User: The target is the preprotein translocase subunit SecB from Streptomyces, and the binder is a 93-residue minibinder.
Target sequence: MTRKQERAKQPIKGPELGTLIDNAELQDVVFLELHGARLGVDDVSKLPPPDGTTMKVWFRADSDQIQVRCRLELRTSEAQFRADAAAAFVITGELPTDEGVQAGFTQRIGVAVVYPYLREAVHDLARRLGVEPPILSLIAQSLEKLHTDTSSS
Starting binder sequence: GKKKRRKLGDPVKLPVKLKPDGSANPLIAKLDTGDVFEIPQKLEGDFMIEIRTFKDKNGNEVTAILRKKRNPNDPDEAEVEVELEIEEDDDDQ

Modelled complex:
């Protein structure tokens, strides 16, 4: 009796995270929106106080690509900013179907690739508007937490 | 003074009913401090991460990390996992 005949096979669910990362090649980072405006250029009367900072991150897989898109929005006392960009990865193997793998790739790889582009874009917009670059430390700390939270378990 | 962050409880997973455009009723986050935050909900695609910052009534920065996923067996439903942290002054003399 050999082990070849009797092993139960688990259903194939697509690649594990490590394999997906090894098979992914960054193809491009493309901005979808860049916006900066001093608050004093609006015709609207005084705007309400700033709402805080929001970052949204999307994952999409299609054909042989994964896209991770990040949108950053914030308003300071001097200006409002939006920066929206997507990283496209060509995948040489199967696309992930497991949600945990999709989330892991997004948190560990995708955001780390896109966020520096958003940070530089917002900094550049602030410089061009003649306002103080906004502080993004809370977002950066949250992204670091997302990166480390996918470790052992 | 220095700032320190602490978690406001364990992450919470909540079912959310989606409208056709992917929006849902706002998520109400109630803190042990009594503060209440209303977080608008919209999900595009099958998976999304959202990070939002707020200030509580004492001026402390609160950060919410939301992981949103559509139910594969029911496209009108999603699960939202919410994790809250607060950044407070740690200087007590």
The structures here are computed models, and every effect on binding is an estimate from them that no experiment has tested. Take the starting design as the parent. Does the variant with isoleucine 49 to valine and arginine 52 to phenylalanine lose or gain affinity relative to it?

Model: It is predicted to lose affinity, by a large margin. Both residues sit on the binder's fifth strand. In the parent, Ile49 pairs with the target's Val57 through a backbone hydrogen bond and packs against Val57 and Gln107, while Arg52 lies against the target's Thr54. With both mutations the model finds no reliable placement for the binder, so the contacts can't say which one does the harm. Only a variant predicted to bind better replaces the parent, so the starting design stays.

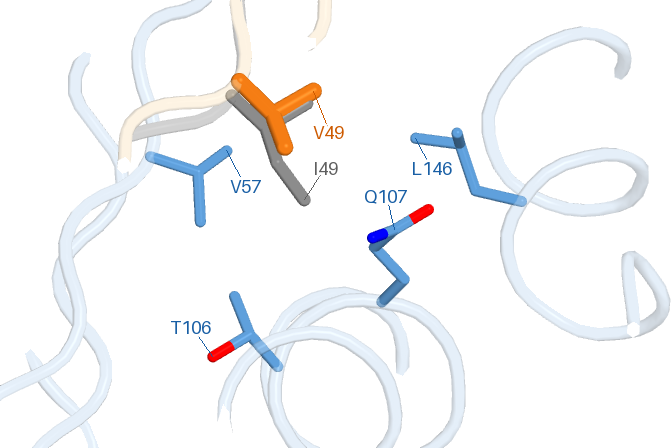
Isoleucine 49 to valine, with the old side chain gray, the new one orange, and the target's Val57, Thr106, Gln107 and Leu146 blue. These views use one predicted model apiece and draw its polar contacts as dashes; the discussion ignores those that don't recur across predictions.

User: Would the variant with isoleucine 49 to methionine and isoleucine 51 to phenylalanine bind the target less well than the parent?

Model: Yes, less well, according to the prediction. Both backbone hydrogen bonds survive, from residue 49 to the target's Val57 and from residue 51 to its Met55. The side chains fare differently: Met49 keeps Gln107 but loses Val57, and Phe51 leaves the pocket of Ile139, Ser142 and Leu143 that Ile51 fills, resting on Met55 and Val57 instead. The larger phenylalanine may simply not fit that pocket. Binder Glu85 also loses its salt bridge with the target's Lys145.

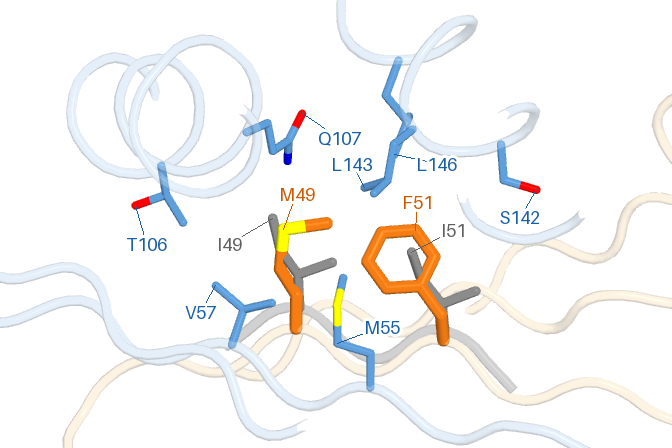
Isoleucine 51 to phenylalanine and isoleucine 49 to methionine, near the target's Met55, Val57, Gln107, Ser142 and Leu143.

User: Would isoleucine 49 to tryptophan together with arginine 52 to leucine be considered an affinity-maturing change?

Model: No, the pair is predicted to erode affinity severely. Again the model can't place the binder with any confidence, so there are no new contacts to read. A bulky tryptophan could crowd the space Ile49 occupies beside the target's Val57 and Gln107, and leucine removes the charge of Arg52, but nothing here separates the two.

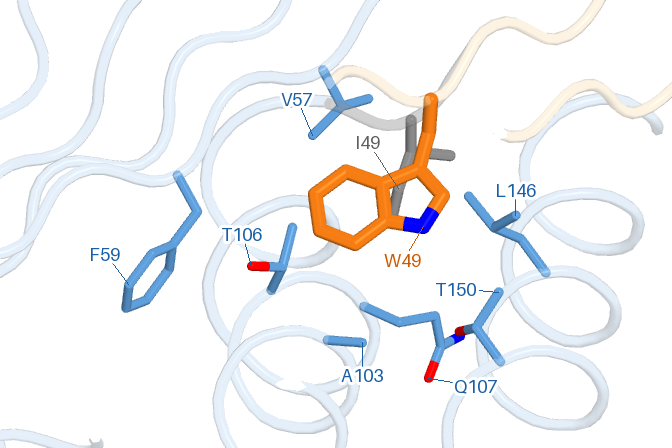
Isoleucine 49 to tryptophan, near the target's Val57, Phe59, Thr106, Gln107 and Leu146.

User: Do threonine 53 to valine and glutamate 61 to aspartate make this binder a weaker binder of the target?

Model: No, a stronger one, by prediction. Thr53, on strand five, has a backbone hydrogen bond with the target's own Thr53, and its side chain makes another to that residue's backbone. Val53 gives up the side-chain bond, keeps the backbone one, and packs on the target's Thr53 and Leu138. Asp61, on strand six, still rests on Leu138, as Glu61 does. A greasier residue plausibly suits Leu138, though the two mutations are not tested apart. This variant, with Val53 and Asp61, becomes the parent.

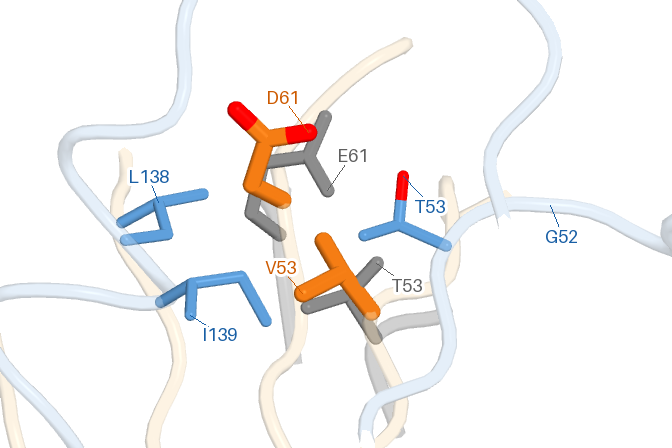
Threonine 53 to valine and glutamate 61 to aspartate, near the target's Gly52, Thr53, Leu138 and Ile139.

User: Does the variant with threonine 63 to asparagine and arginine 67 to lysine lose or gain affinity relative to this new parent?

Model: It is expected to lose affinity. Both positions are on strand six. Residue 63 only grazes the target's Leu138 and Ser142, before and after. Lys67 keeps the salt bridge that Arg67 makes with the target's Asp149 and even adds a hydrogen bond to Gln107. On contacts alone this looks harmless, so they don't explain the drop.

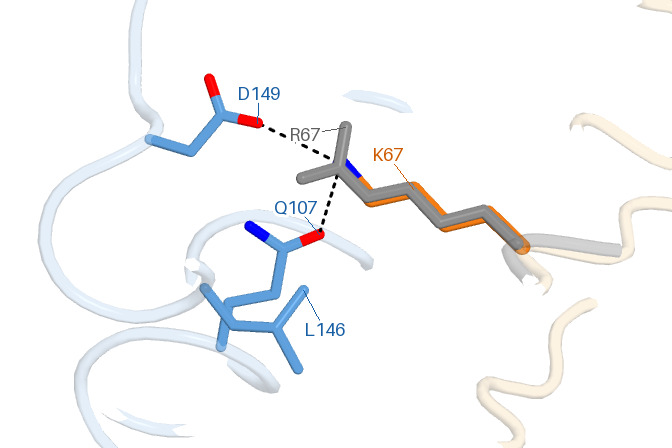
Arginine 67 to lysine, near the target's Gln107, Leu146 and Asp149.

User: Would the variant with arginine 52 to alanine and glutamate 87 to arginine bind less well than the parent?

Model: Yes, it is modelled as binding less well. Ala52 is too short to keep Arg52's packing on the target's Thr54, and neighboring Val53 loses its packing on the target's Thr53. On strand seven, Arg87 gains contact with Leu138 and a hydrogen bond to Gln141, where Glu87 made only slight contact. Those gains don't make up the difference; the loss of side-chain bulk at 52 is a likely reason.

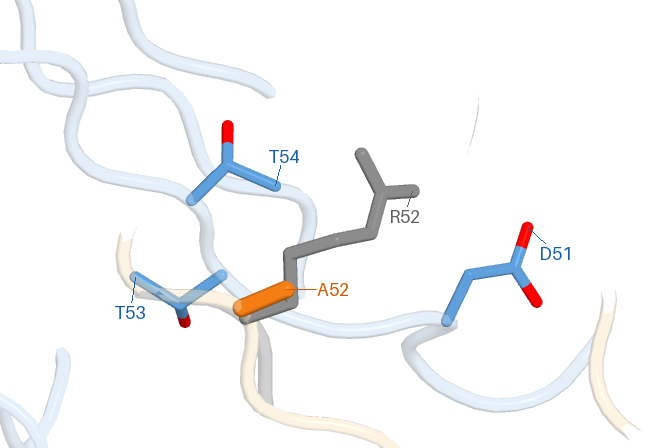
Arginine 52 to alanine, near the target's Asp51, Thr53 and Thr54.

User: Would glutamate 50 to aspartate with threonine 63 to aspartate count as affinity-maturing?

Model: No, the prediction is that it erodes affinity. In the parent, Glu50 on strand five reaches both Thr54 and Lys56 of the target. Asp50 has the same charge on a shorter side chain and holds only Thr54, which may be part of the cost. Asp63 now packs on the target's Leu138, an awkward partner for a charge. The binder also settles into a different pose, so the blame can't be divided.

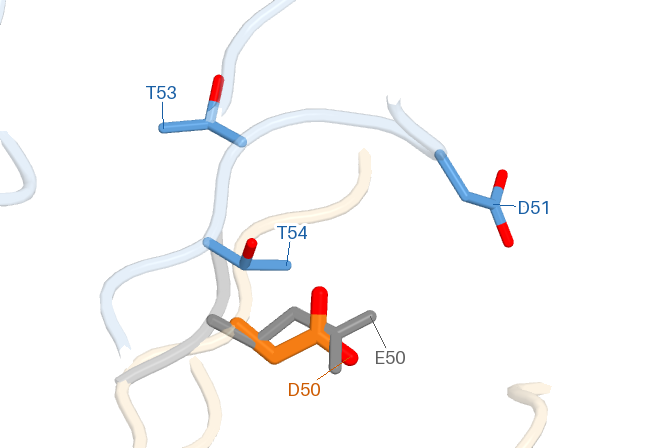
Glutamate 50 to aspartate, with the old binder laid onto the new pose, near the target's Asp51, Thr53 and Thr54.

User: Do isoleucine 49 to valine and isoleucine 51 to lysine make this a weaker binder?

Model: Yes, much weaker by prediction, with no dependable pose. Ile51 normally sits among the target's Ile139, Ser142 and Leu143 while its backbone bonds to Met55. Putting lysine's charge in that largely greasy spot is a probable cause, although valine 49 comes along with it.

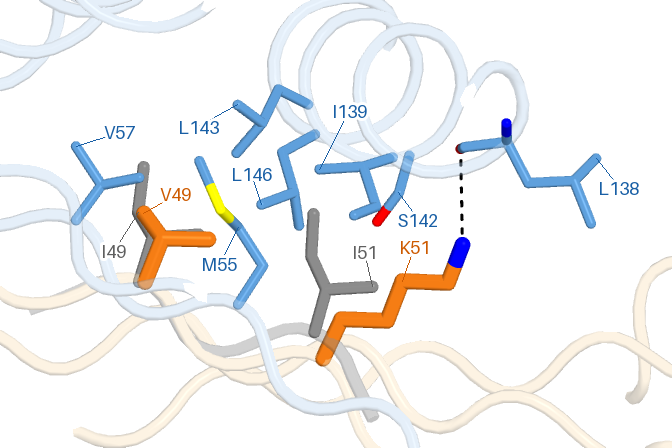
Isoleucine 51 to lysine and isoleucine 49 to valine, near the target's Met55, Val57, Ile139, Ser142 and Leu143.

User: Does the variant with glutamate 44 to alanine and glutamate 50 to glutamine lose or gain affinity?

Model: It is predicted to lose a great deal. Glu44, in a loop, hydrogen-bonds to the target's Trp58 and packs on it; Ala44 can do neither and touches Lys56 instead. Gln50 keeps its packing on Thr54 and Lys56 but has no charge to offer that lysine. Nearby, Met48 swaps Lys56 and Trp58 for Phe59 and Gln102, and Phe47 loses Ala103. The missing hydrogen bond at 44 is a reasonable suspect, not an isolated one.

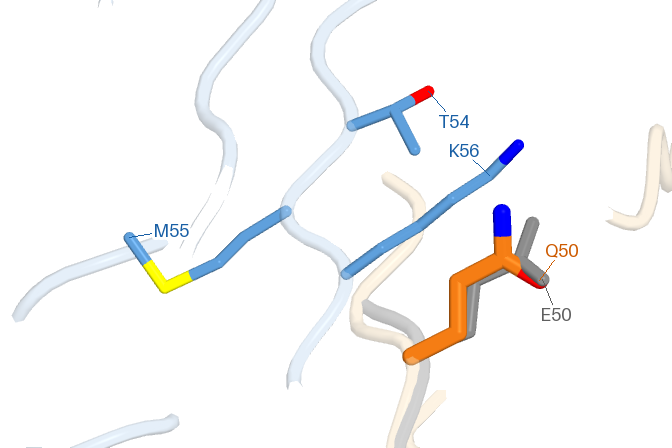
Glutamate 50 to glutamine, near the target's Thr54, Met55 and Lys56.

User: Would methionine 48 to glutamine with glutamate 83 to alanine bind the target less well than the parent?

Model: No, about as well, by prediction. Gln48, on strand five, still packs on the target's Trp58 but drops Lys56. Ala83, on strand seven, gives up a salt bridge with Lys145, though Glu83 also sits uncomfortably near the like-charged Asp149. That mixed setting may be why its loss costs little, unless the two mutations offset each other. With no gain, the parent is kept.

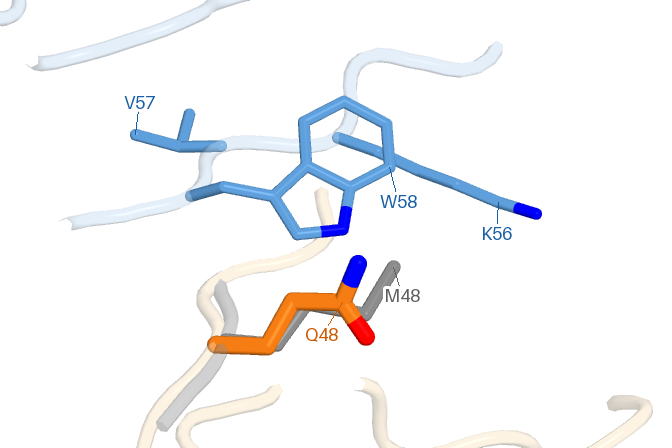
Methionine 48 to glutamine, near the target's Lys56, Val57 and Trp58.

User: Would glutamate 44 to glutamine and methionine 48 to isoleucine be an affinity-maturing change?

Model: No, it is expected to erode affinity. Gln44 loses the hydrogen bond and packing on the target's Trp58 and merely brushes Lys56. Ile48 also leaves Trp58, turning to Thr106 and gaining a backbone hydrogen bond with Val57. Losing both holds on Trp58 probably matters, and binder Ile65 drops its contact with Leu146 as well.

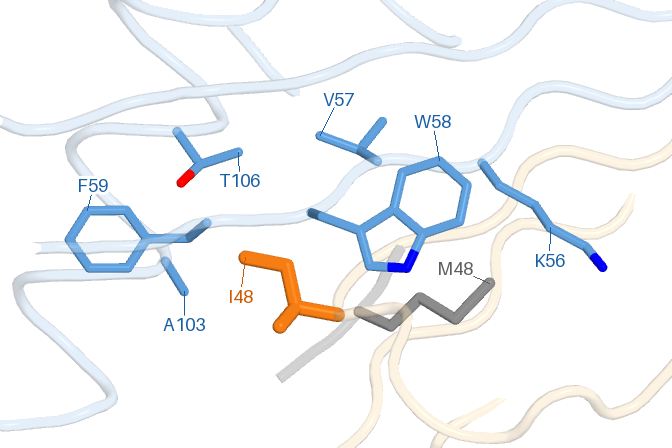
Methionine 48 to isoleucine, near the target's Lys56, Val57, Trp58, Phe59 and Thr106.

User: Do glutamate 83 to alanine and glutamate 85 to proline make this a weaker binder of the target?

Model: Yes, far weaker, the model suggests. Both glutamates on strand seven form salt bridges with the target's Lys145, and both bridges vanish. On strand one, Arg5 also loses its hydrogen bond and packing on Gln141. Alanine 83 appears in the variant predicted to match the parent, so proline 85 is the likelier culprit: proline tends to disrupt strands.

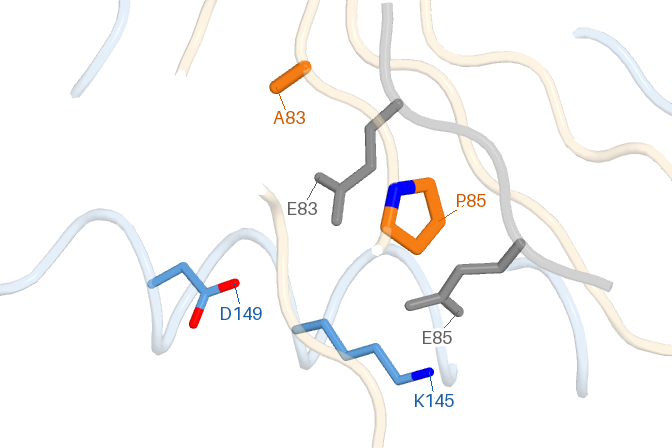
Glutamate 83 to alanine and glutamate 85 to proline, near the target's Lys145 and Asp149.

User: Does the variant with alanine 29 to phenylalanine and phenylalanine 47 to tryptophan lose or gain affinity?

Model: It is predicted to gain affinity. Phe47, on strand five, packs on the target's Ala103 and Thr106. Trp47 keeps both, spreads to Phe59, Glu99 and Gln102, and hydrogen-bonds to Gln102. A larger aromatic ring that can also hydrogen-bond seems well matched here. Residue 29 touches no target residue before or after, so any contribution from Phe29 would be indirect, and it isn't tested alone. Both mutations carry forward, joining Val53 and Asp61 in the new parent.

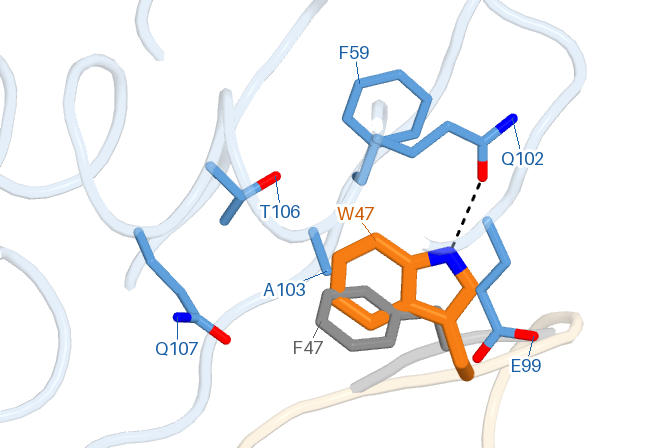
Phenylalanine 47 to tryptophan, near the target's Phe59, Glu99, Gln102, Ala103 and Thr106.

User: Would methionine 48 to phenylalanine with arginine 67 to threonine bind less well than this parent?

Model: Yes, much less well, by prediction. Phe48 still packs on the target's Lys56 and Trp58, so the clearer loss is at 67, where threonine has no charge to pair with Asp149 and makes no lasting contact. The pose shifts: Glu44 finds salt bridges with the target's Lys56 and Arg71, while Arg5 lets go of Gln141.

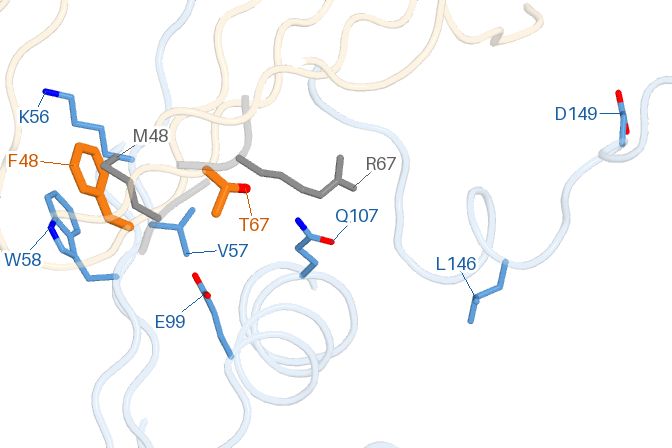
Methionine 48 to phenylalanine and arginine 67 to threonine, near the target's Lys56, Trp58, Gln107 and Asp149.

User: Would isoleucine 49 to phenylalanine and glutamate 50 to leucine mature affinity?

Model: No, they are predicted to erode it. Phe49 actually touches more of the target, adding Val57, Ala103, Thr106, Leu143 and Leu146 to Gln107, and Leu50 still packs on Thr54 and Lys56. But the pose shifts, Glu44 loses its hydrogen bond to Trp58, and Trp47 trades Phe59 and Glu99 for Trp58. Making room for the larger ring may disturb better-placed neighbors.

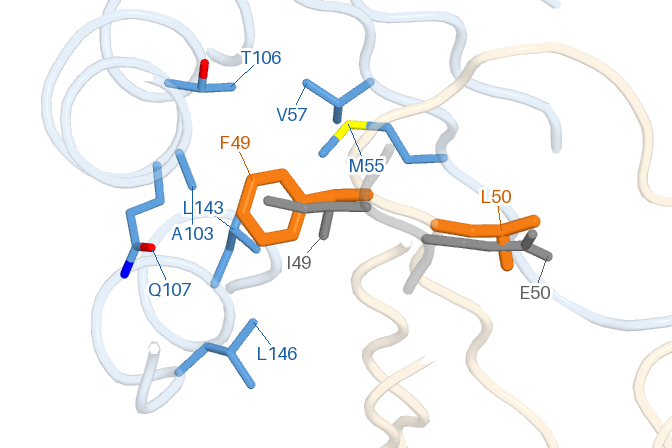
Isoleucine 49 to phenylalanine and glutamate 50 to leucine, near the target's Met55, Val57, Thr106, Gln107 and Leu146.

User: Do isoleucine 49 to valine and glutamate 50 to alanine make the binder weaker?

Model: Yes, weaker by prediction. Val49 keeps its backbone bond to the target's Val57 and packs on Val57, Gln107 and Leu146. Ala50, however, barely meets Met55 and Lys56, having lost both the length and the charge of Glu50, a plausible reason for the drop. The pose shifts here too, costing Glu44 its bond to Trp58 and Trp47 its contacts with Phe59 and Glu99.

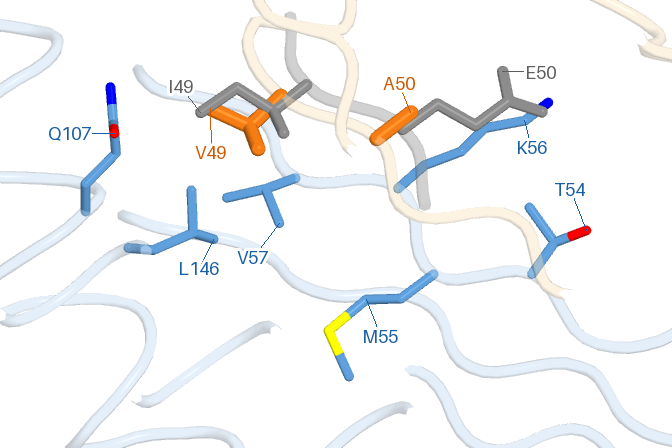
Isoleucine 49 to valine and glutamate 50 to alanine, near the target's Thr54, Met55, Lys56, Val57 and Gln107.

User: Does the variant with arginine 52 to glutamate and glutamate 85 to leucine lose or gain affinity relative to the parent?

Model: The estimate is that it loses affinity. Glu52 does well on paper, packing on the target's Thr54 and hydrogen-bonding to it. Leu85, by contrast, cannot form the salt bridge that Glu85 makes with Lys145, and only skims Ser142. That lost charge pairing is the more visible cost, along with Arg5's hydrogen bond to Gln141.

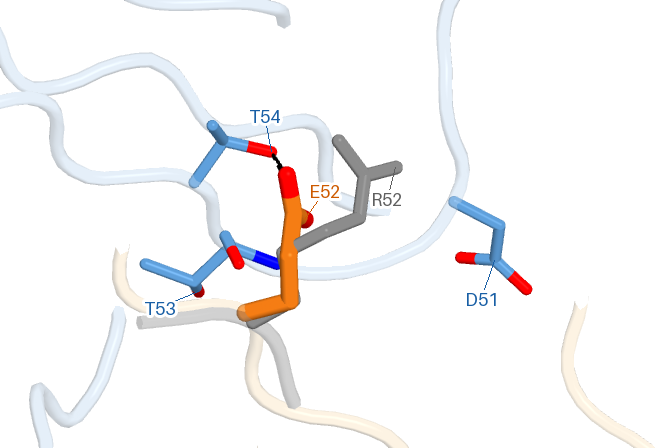
Arginine 52 to glutamate, near the target's Asp51, Thr53 and Thr54.

User: Would tryptophan 47 to glutamate with arginine 52 to lysine bind the target less well than the parent?

Model: Yes, far less well, by prediction. Glu47 loses all of Trp47's packing and its hydrogen bond to Gln102, and places a negative charge near the target's Glu99, which should repel it. Lys52 hydrogen-bonds to Thr54, so position 52 shows no obvious fault. The parent stands.

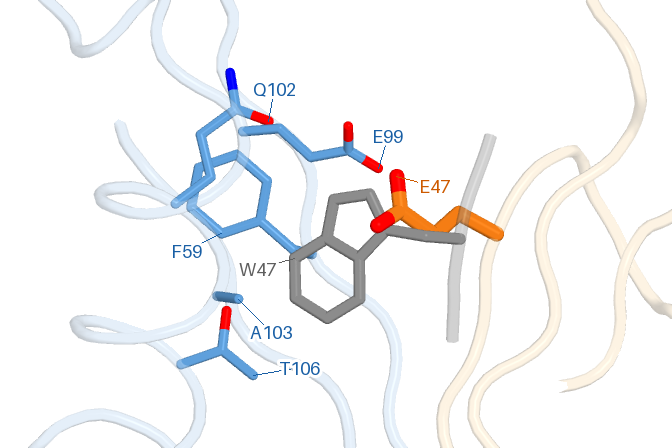
Tryptophan 47 to glutamate, near the target's Phe59, Glu99, Gln102, Ala103 and Thr106.

User: Which design is best overall, and what does this target want from a binder?

Model: The best by prediction is the parent carrying Phe29, Trp47, Val53 and Asp61, which is expected to bind better than the starting design.
Final binder sequence: GKKKRRKLGDPVKLPVKLKPDGSANPLIFKLDTGDVFEIPQKLEGDWMIEIRVFKDKNGNDVTAILRKKRNPNDPDEAEVEVELEIEEDDDDQ

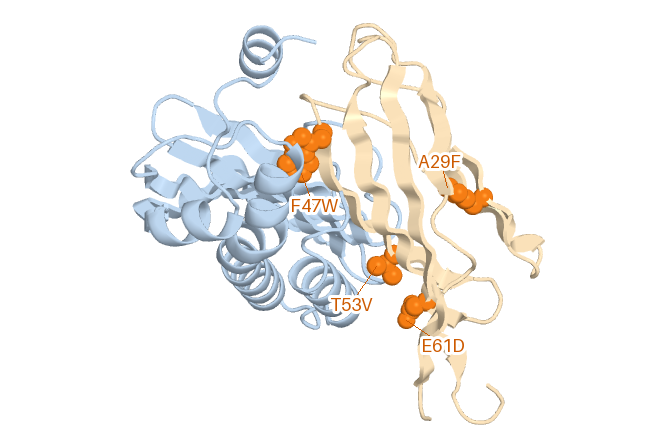
The whole final complex, target pale blue and binder pale orange, with the side chains that differ from the start as orange spheres.

The predictions favor a fifth strand that pairs with the target's edge from Thr53 to Val57. Position 47 wants a broad aromatic, with tryptophan favored over phenylalanine, though Phe29 arrives with it; a negative charge there faces Glu99 and is best avoided. Positions 49 and 51 favor isoleucine: every replacement tried is predicted to lose, always in company, and lysine at 51 looks especially unsuitable. Valine at 53 suits Thr53 and Leu138, with Asp61 sharing the credit.

Around that core, charge and polarity count. Keep glutamate at 44 for Trp58, glutamate at 50 beside Lys56, arginine at 67 for Asp149, and glutamate at 85 for Lys145, avoiding proline there. Arginine at 52 is also safest, though the contacts don't fully say why. Position 48 seems to accept glutamine in place of methionine, and 83 seems to accept alanine, but that rests on one paired variant. Most of these lessons come from paired mutations, so they are leanings rather than rules.